User: The target is translation initiation factor 1A from the TACK group of archaea. Its site mixes positive charges with exposed aromatic and aliphatic side chains, so an antibody must suit both kinds of surface.

Target: MAEEEEERQELRLPADNEVIGVVTRLLGYDRLEVKCADGYTRIARIPGKFKKKVWFREGDIVLVAPWDFQAHSKADVVWRYSRDEVKELERRGLLKFLEQSL

Starting Fv: VH: QVHLVQSGAEVKEPGSSVTVSCKASGGNFRKEYISWVRQAPGQGLEWMGGIHPILGEATSAQRFQGRVTFTADESTTTVYMDLSSLRSDDTAVYYCARVDSLNDDPDVIRPWYIIDSWGQGTLVTVSS VL: EIVMTQSPATLSLSSGERATLSCRASRSVDDFLAWYQQKPGQAPRLLIYDASTLATGFSARFAGSGSGTEFTLTISSLQSEDSAIYYCQQEDDDHIITFGQGTKVEIK

The two are predicted to dock like this:
Amino acid sequence: MAEEEEERQELRLPADNEVIGVVTRLLGYDRLEVKCADGYTRIARIPGKFKKKVWFREGDIVLVAPWDFQAHSKADVVWRYSRDEVKELERRGLLKFLEQSL
Amino acid sequence: QVHLVQSGAEVKEPGSSVTVSCKASGGNFRKEYISWVRQAPGQGLEWMGGIHPILGEATSAQRFQGRVTFTADESTTTVYMDLSSLRSDDTAVYYCARVDSLNDDPDVIRPWYIIDSWGQGTLVTVSS
Amino acid sequence: EIVMTQSPATLSLSSGERATLSCRASRSVDDFLAWYQQKPGQAPRLLIYDASTLATGFSARFAGSGSGTEFTLTISSLQSEDSAIYYCQQEDDDHIITFGQGTKVEIK
Repeated sequence: MAEEEEERQELRLPADNEVIGVVTRLLGYDRLEVKCADGYTRIARIPGKFKKKVWFREGDIVLVAPWDFQAHSKADVVWRYSRDEVKELERRGLLKFLEQSL
Repeated sequence: QVHLVQSGAEVKEPGSSVTVSCKASGGNFRKEYISWVRQAPGQGLEWMGGIHPILGEATSAQRFQGRVTFTADESTTTVYMDLSSLRSDDTAVYYCARVDSLNDDPDVIRPWYIIDSWGQGTLVTVSS
Repeated sequence: EIVMTQSPATLSLSSGERATLSCRASRSVDDFLAWYQQKPGQAPRLLIYDASTLATGFSARFAGSGSGTEFTLTISSLQSEDSAIYYCQQEDDDHIITFGQGTKVEIK
């Protein structure tokens, strides 16, 4: 459960080097398979800053930063969106890539 | 409960290479991370790196960059540590160890990792 | 890379005394600090994780404390079976692991 902070109500949006995705598989330890809005599926690393603070499940909406090397296949997780944040992303049309079921 | 069984002791010449194996059983090899730690006689613990066996992705401690390689064989649930260009100060006991999240729920990743299962150790002696 | 520094190098005490071991990190590791006990000829054994949580199978004589950069392991009434080398350990944001150099605890 994410605790809200008054000064932290701004929705985290992708920077130029970031992309939104959905967790499609849990690969164990610190790795997730993420289907990203730019059409690539990446293996994303969970950085240690998330230790015990944030849990990940299949279907979670995440923000990832592709690596400089192998940028189409590898990334770091930089954010996990809460349920309320996912609703706002959806309202802004940023989750339309999820409509490509297959 | 994971069991890690390592290959036997080795005596090596300077300049050669060594491979230490670590067979894992009793766990989910496909989802575990295996770390490698060495200990020179009378010295402390030194992390060397580790490998995600499914992905074959490895991290090496900066000190060993260029000399150590980690690999895995899913069919035998075995990971390998290869150390090259051996010197006398590489004489040590080499341990493999499992990184465990203390989380048995397969539907969740909790990024909270602890080294809690260790192999018996492999003595590598580099003669001078 | 985070450097872990332990002190003292050796702690020689009588049975029943309080042992205090220190571990300092070169940068904050929050509470993500573990302690290991290693007896001669054995692999290390997890003693404390999250700075203060006692691992299964250890007596409440062992207590860990601290956060950030300064950590302490205390053995409240030293027993003969506590003679060992104790290591602190952290894992950083990139999953790089470092150990302290160890503190040897011995009974006079």

Model: All structures and binding effects here are computed and would need testing at the bench. Numbering is sequential along each chain, and residues without a VH or VL label are the target's.

User: Imagine a candidate differing from the start only by VL D93E. How does its affinity compare?

Model: Predicted affinity is lower. In CDR-L3, VL D93 hydrogen-bonds to the backbone of G48 and K49. Glutamate keeps the charge but may be too long for this close approach, though the candidate has no reliable structure to confirm that.

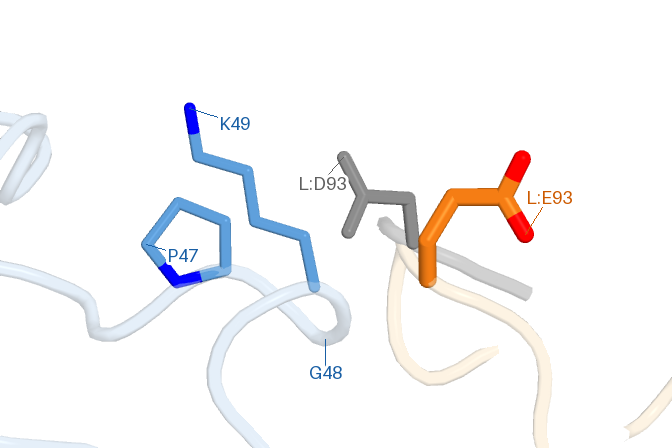
VL D93E near P47, G48 and K49, with the old side chain gray, the new one orange and target residues blue. In every panel, a dashed line is a polar contact in that particular model; a bond that most other predictions lack is treated as absent in the text.

User: True or false: VL E91Q binds less tightly than the best design so far.

Model: False; predicted binding is roughly equal. Glutamine keeps this CDR-L3 position's hydrogen bonds to Y29 and K51, suggesting the charge is dispensable. It loses packing against K51, while VL H95 gains some against R45. The mutation is not kept.

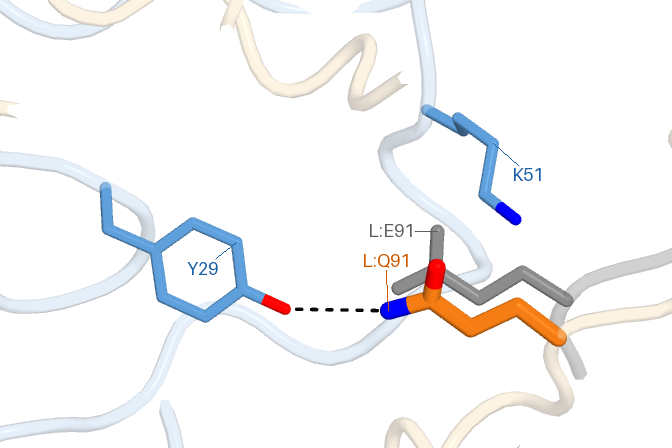
VL E91Q beside Y29 and K51.

User: Should I expect VH P111V with VL F32Y to leave binding intact, or change it?

Model: Expect a change for the worse. VH P111 in CDR-H3 nestles against I46, F50, K51 and F56 and forms a backbone hydrogen bond with K52. VL F32 in CDR-L1 lies against K51 and K52. Losing proline's ring may loosen the loop, but the new placement is uncertain and either mutation could be responsible.

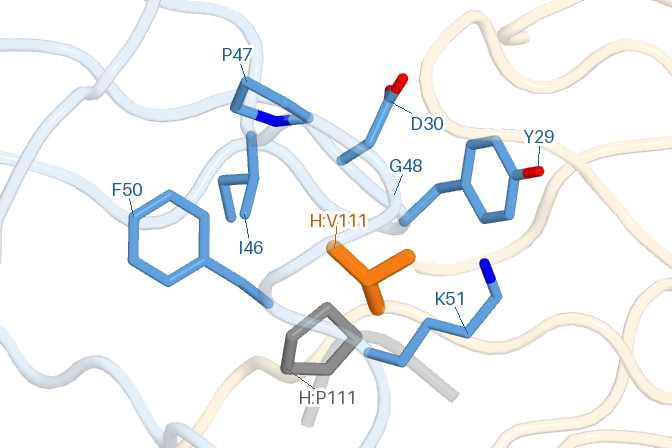
VH P111V near I46, F50 and K51.

User: Predict the consequence of VH P106M with VH R110L.

Model: Probably much weaker engagement, with no dependable bound model. Both lie in CDR-H3, where VH P106 only grazes L26 and VH R110 rests against W55. The proline may shape the loop, or leucine may cover tryptophan poorly; the pair cannot distinguish these.

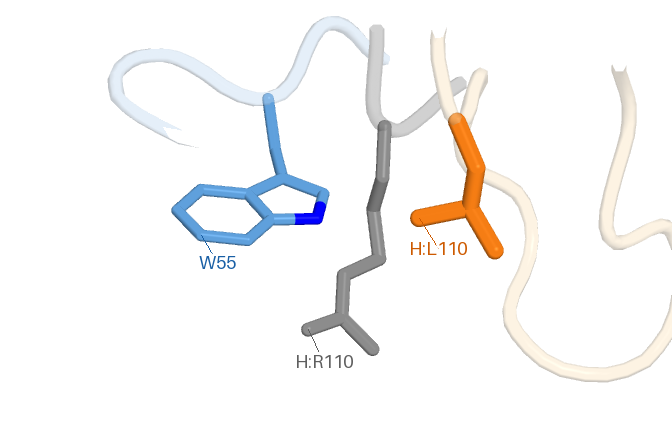
VH R110L beside W55.

User: Gain, loss or no change from VH R110Y?

Model: A predicted gain, making this the best design so far. Tyrosine keeps the W55 contact, packs against K52 and hydrogen-bonds to its backbone. A neutral ring plausibly suits this lysine-rich loop better than another positive charge, even though VH K31 loses its backbone hydrogen bond with Y29.

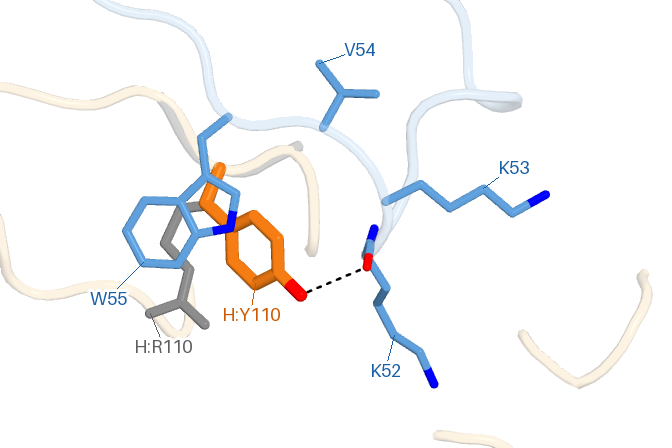
VH R110Y with K52, K53, V54 and W55.

User: How does affinity compare if that design also takes VH L55R and VH E57A?

Model: It is predicted to be far lower. In CDR-H2, VH L55 touches L27, R31 and I43, while VH E57 forms salt bridges with R31 and K74. The new arrangement is unresolved, but removing an acid and adding a positive charge beside R31 both look unfavorable.

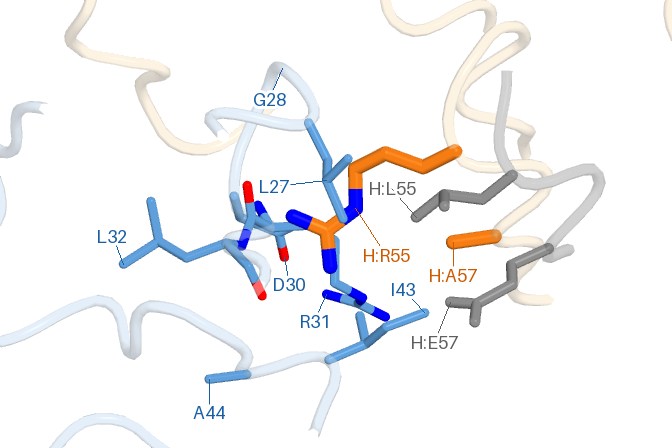
VH L55R and VH E57A overlaid on the earlier design's pose, near L27, R31 and I43.

User: True or false: VH D107Y with VH Y113W weakens binding.

Model: True, and the predicted loss is large. In CDR-H3, VH D107 merely brushes L26, F56 and R57, whereas VH Y113 packs against Y29 and hydrogen-bonds to its backbone. Tryptophan is bulkier and lacks the hydroxyl, which may matter, but no trustworthy structure emerges and neither mutation is isolated.

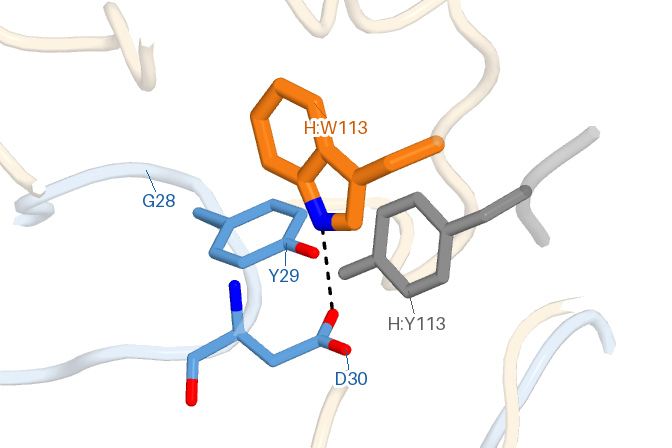
VH Y113W near G28, Y29 and D30.

User: Do VH V108Y and VH I109Y together leave binding intact?

Model: They are predicted to make it far worse. Within CDR-H3, VH V108 lies against W55 and R57. VH I109 fits against L26, G28 and I46 and pairs its backbone with F56. The larger rings may crowd this surface, though where they would sit is unclear.

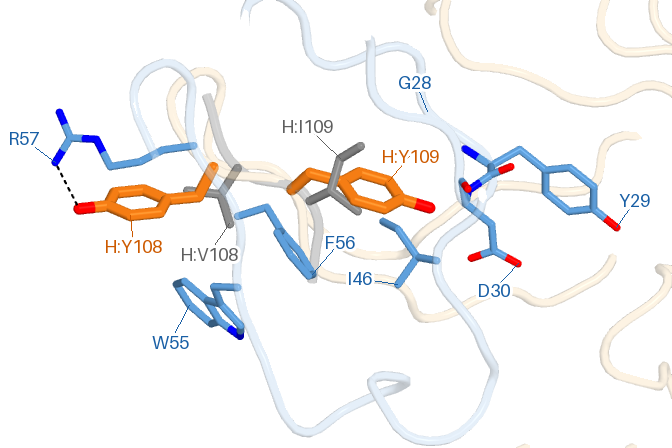
VH V108Y and VH I109Y near G28, I46, W55, F56 and R57.

User: What does VH I109P do to engagement?

Model: It probably weakens it greatly. Proline has no backbone NH to donate and restricts the loop's shape, so it could disrupt the pairing with F56 as well as isoleucine's packing. That is an inference, since the modelled placement is unreliable.

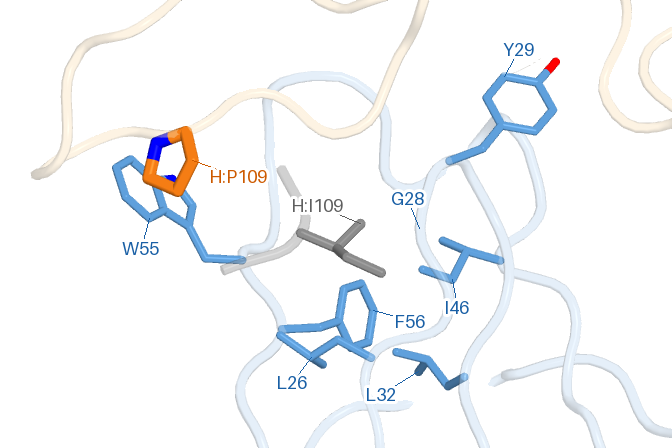
VH I109P overlaid on the earlier design's pose, near L26, G28, I46 and F56.

User: Gain, loss or no change from VH L55H?

Model: A large predicted loss, without a convincing bound structure. Leucine's contacts with L27, R31 and I43 seem to need a nonpolar side chain. That reading fits both histidine here and the earlier arginine candidate.

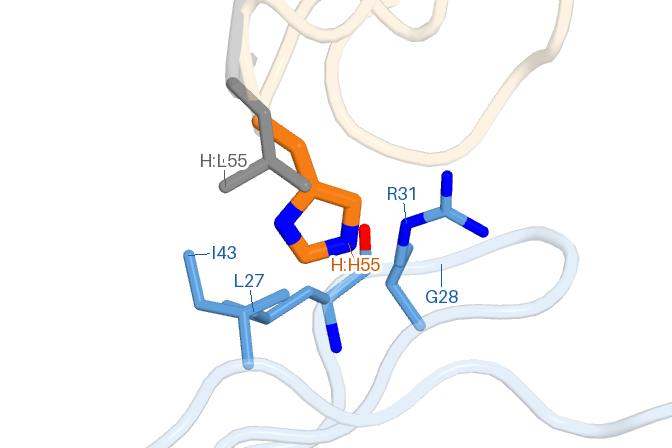
VH L55H overlaid on the earlier design's pose, near L27, R31 and I43.

User: Imagine the best design so far with only VL D50Y changed. How does it compare?

Model: Its predicted affinity is lower. This CDR-L2 aspartate forms a salt bridge with K52, whereas tyrosine only leans on the lysine. VH P111 also loses its backbone hydrogen bond with K52, and VH L55 its contact with I43. The acid may help hold K52 in place.

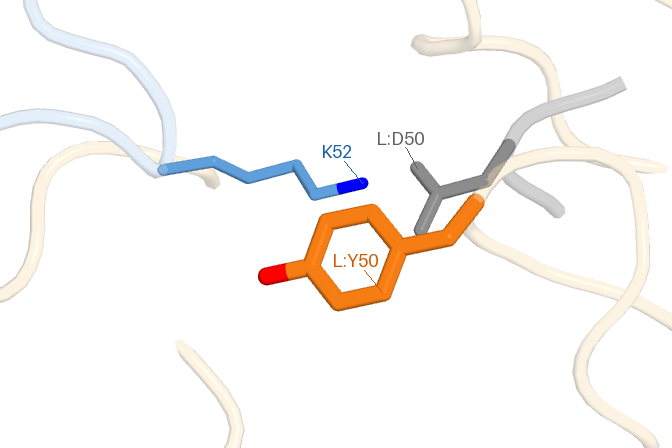
VL D50Y beside K52.

User: True or false: VH I109M binds less tightly.

Model: True, according to the prediction. Methionine keeps the F56 backbone pairing and the L26 and G28 contacts, but trades I46 for D30 and L32. VH Y113 and VL H95 gain hydrogen bonds, while VH P111 loses its backbone bond to K52 and VL D93 its bond to G48. Along with the tyrosine and proline candidates, this suggests that isoleucine's particular shape matters.

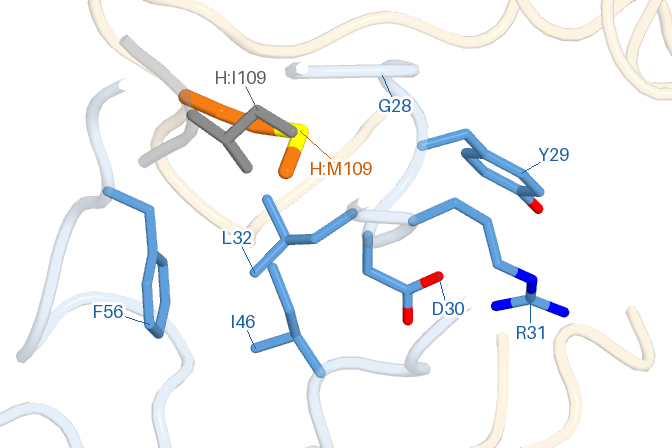
VH I109M near G28, D30, L32, I46 and F56.

User: Should I expect VH V99N to change binding?

Model: Yes, the model has it changing for the worse. Valine in CDR-H3 packs against Y29, which the polar asparagine hardly reaches. VH I109 also loses contact with I46, and VH P111 its hydrogen bond with K52, so valine may support the surrounding loop too.

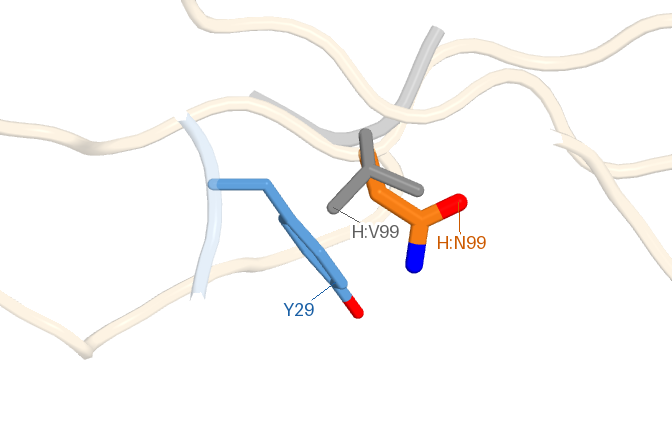
VH V99N beside Y29.

User: Predict the consequence of VH N103I.

Model: Probably stronger engagement, and this becomes the best design so far. The CDR-H3 asparagine only skims W55, whereas isoleucine packs against it, plausibly covering more of the hydrophobic ring. VH K31 also regains its backbone hydrogen bond with Y29.

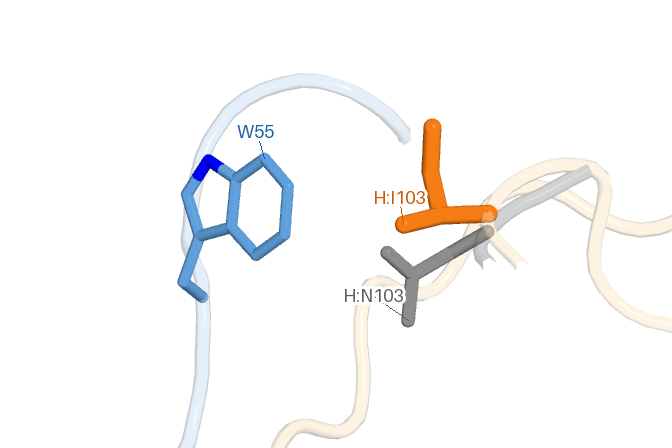
VH N103I beside W55.

User: Gain, loss or no change from VH I54L with VH D100R?

Model: A predicted gain, so both carry forward. In CDR-H2, leucine reaches L27, where isoleucine has no lasting target contact. VH position 100 in CDR-H3 makes no steady contact with either side chain, while VH Y110 gains packing against K53. The L27 contact is a plausible cause, but an indirect effect of arginine is also possible.

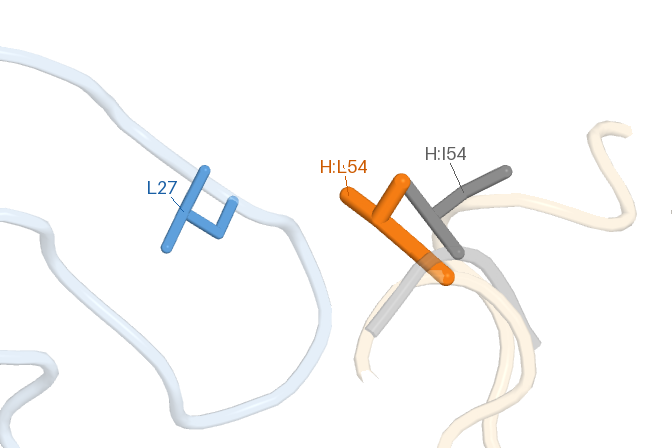
VH I54L beside L27.

User: How does affinity compare after adding VH E57D and VH D107N?

Model: It is predicted to be roughly unchanged, and the pair is not kept. The shorter acid at VH 57 still forms salt bridges with R31 and K74. Asparagine at VH 107 stays as peripheral to L26, F56 and R57 as aspartate.

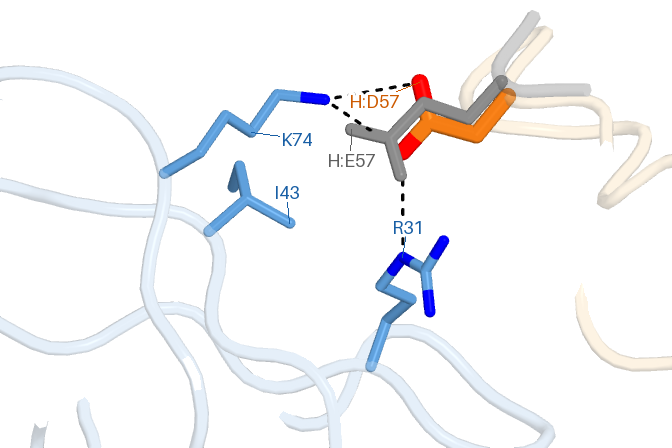
VH E57D near R31, I43 and K74.

User: Which design is best overall, and what does this target want?

Model: The best carries VH I54L, D100R, N103I and R110Y, with VL unchanged. It has a confidently modelled interface and is predicted to bind far better than the start.

Final Fv: VH: QVHLVQSGAEVKEPGSSVTVSCKASGGNFRKEYISWVRQAPGQGLEWMGGIHPLLGEATSAQRFQGRVTFTADESTTTVYMDLSSLRSDDTAVYYCARVRSLIDDPDVIYPWYIIDSWGQGTLVTVSS VL: EIVMTQSPATLSLSSGERATLSCRASRSVDDFLAWYQQKPGQAPRLLIYDASTLATGFSARFAGSGSGTEFTLTISSLQSEDSAIYYCQQEDDDHIITFGQGTKVEIK

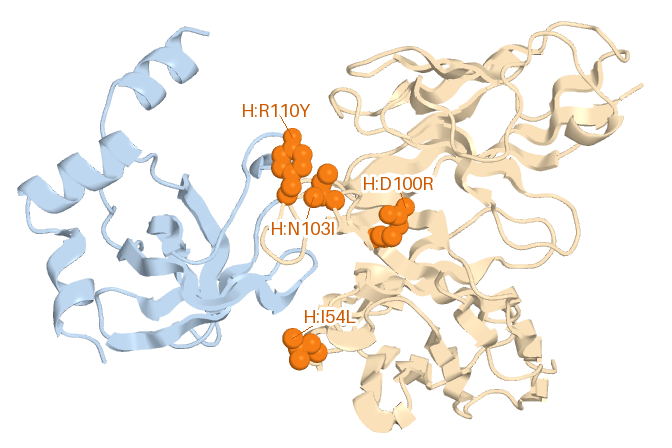
The final complex, with the target pale blue, the binder pale orange and side chains that differ from the start as orange spheres.

The predictions favor a closely fitted CDR-H3, with VH I109 and P111 pairing backbones with F56 and K52, and VH V99 and Y113 against Y29. Around W55 they favor isoleucine at VH 103 and tyrosine at VH 110, which also hydrogen-bonds to K52. Near L27 they favor leucine at VH 55 and possibly VH 54.

Acids suit the positive charges: VL D50 for K52, and apparently either glutamate or aspartate at VH 57 for R31 and K74. VL 93 prefers aspartate to glutamate, while VL 91 accepts a neutral amide.

The predictions argue against polar replacements at VH 55 and 99, reshaping VH 109, and trading the VL D50 salt bridge for packing. Extra bulk at VH 108 or 113 and replacing the prolines at VH 106 or 111 also look risky, though that evidence comes only from paired mutations.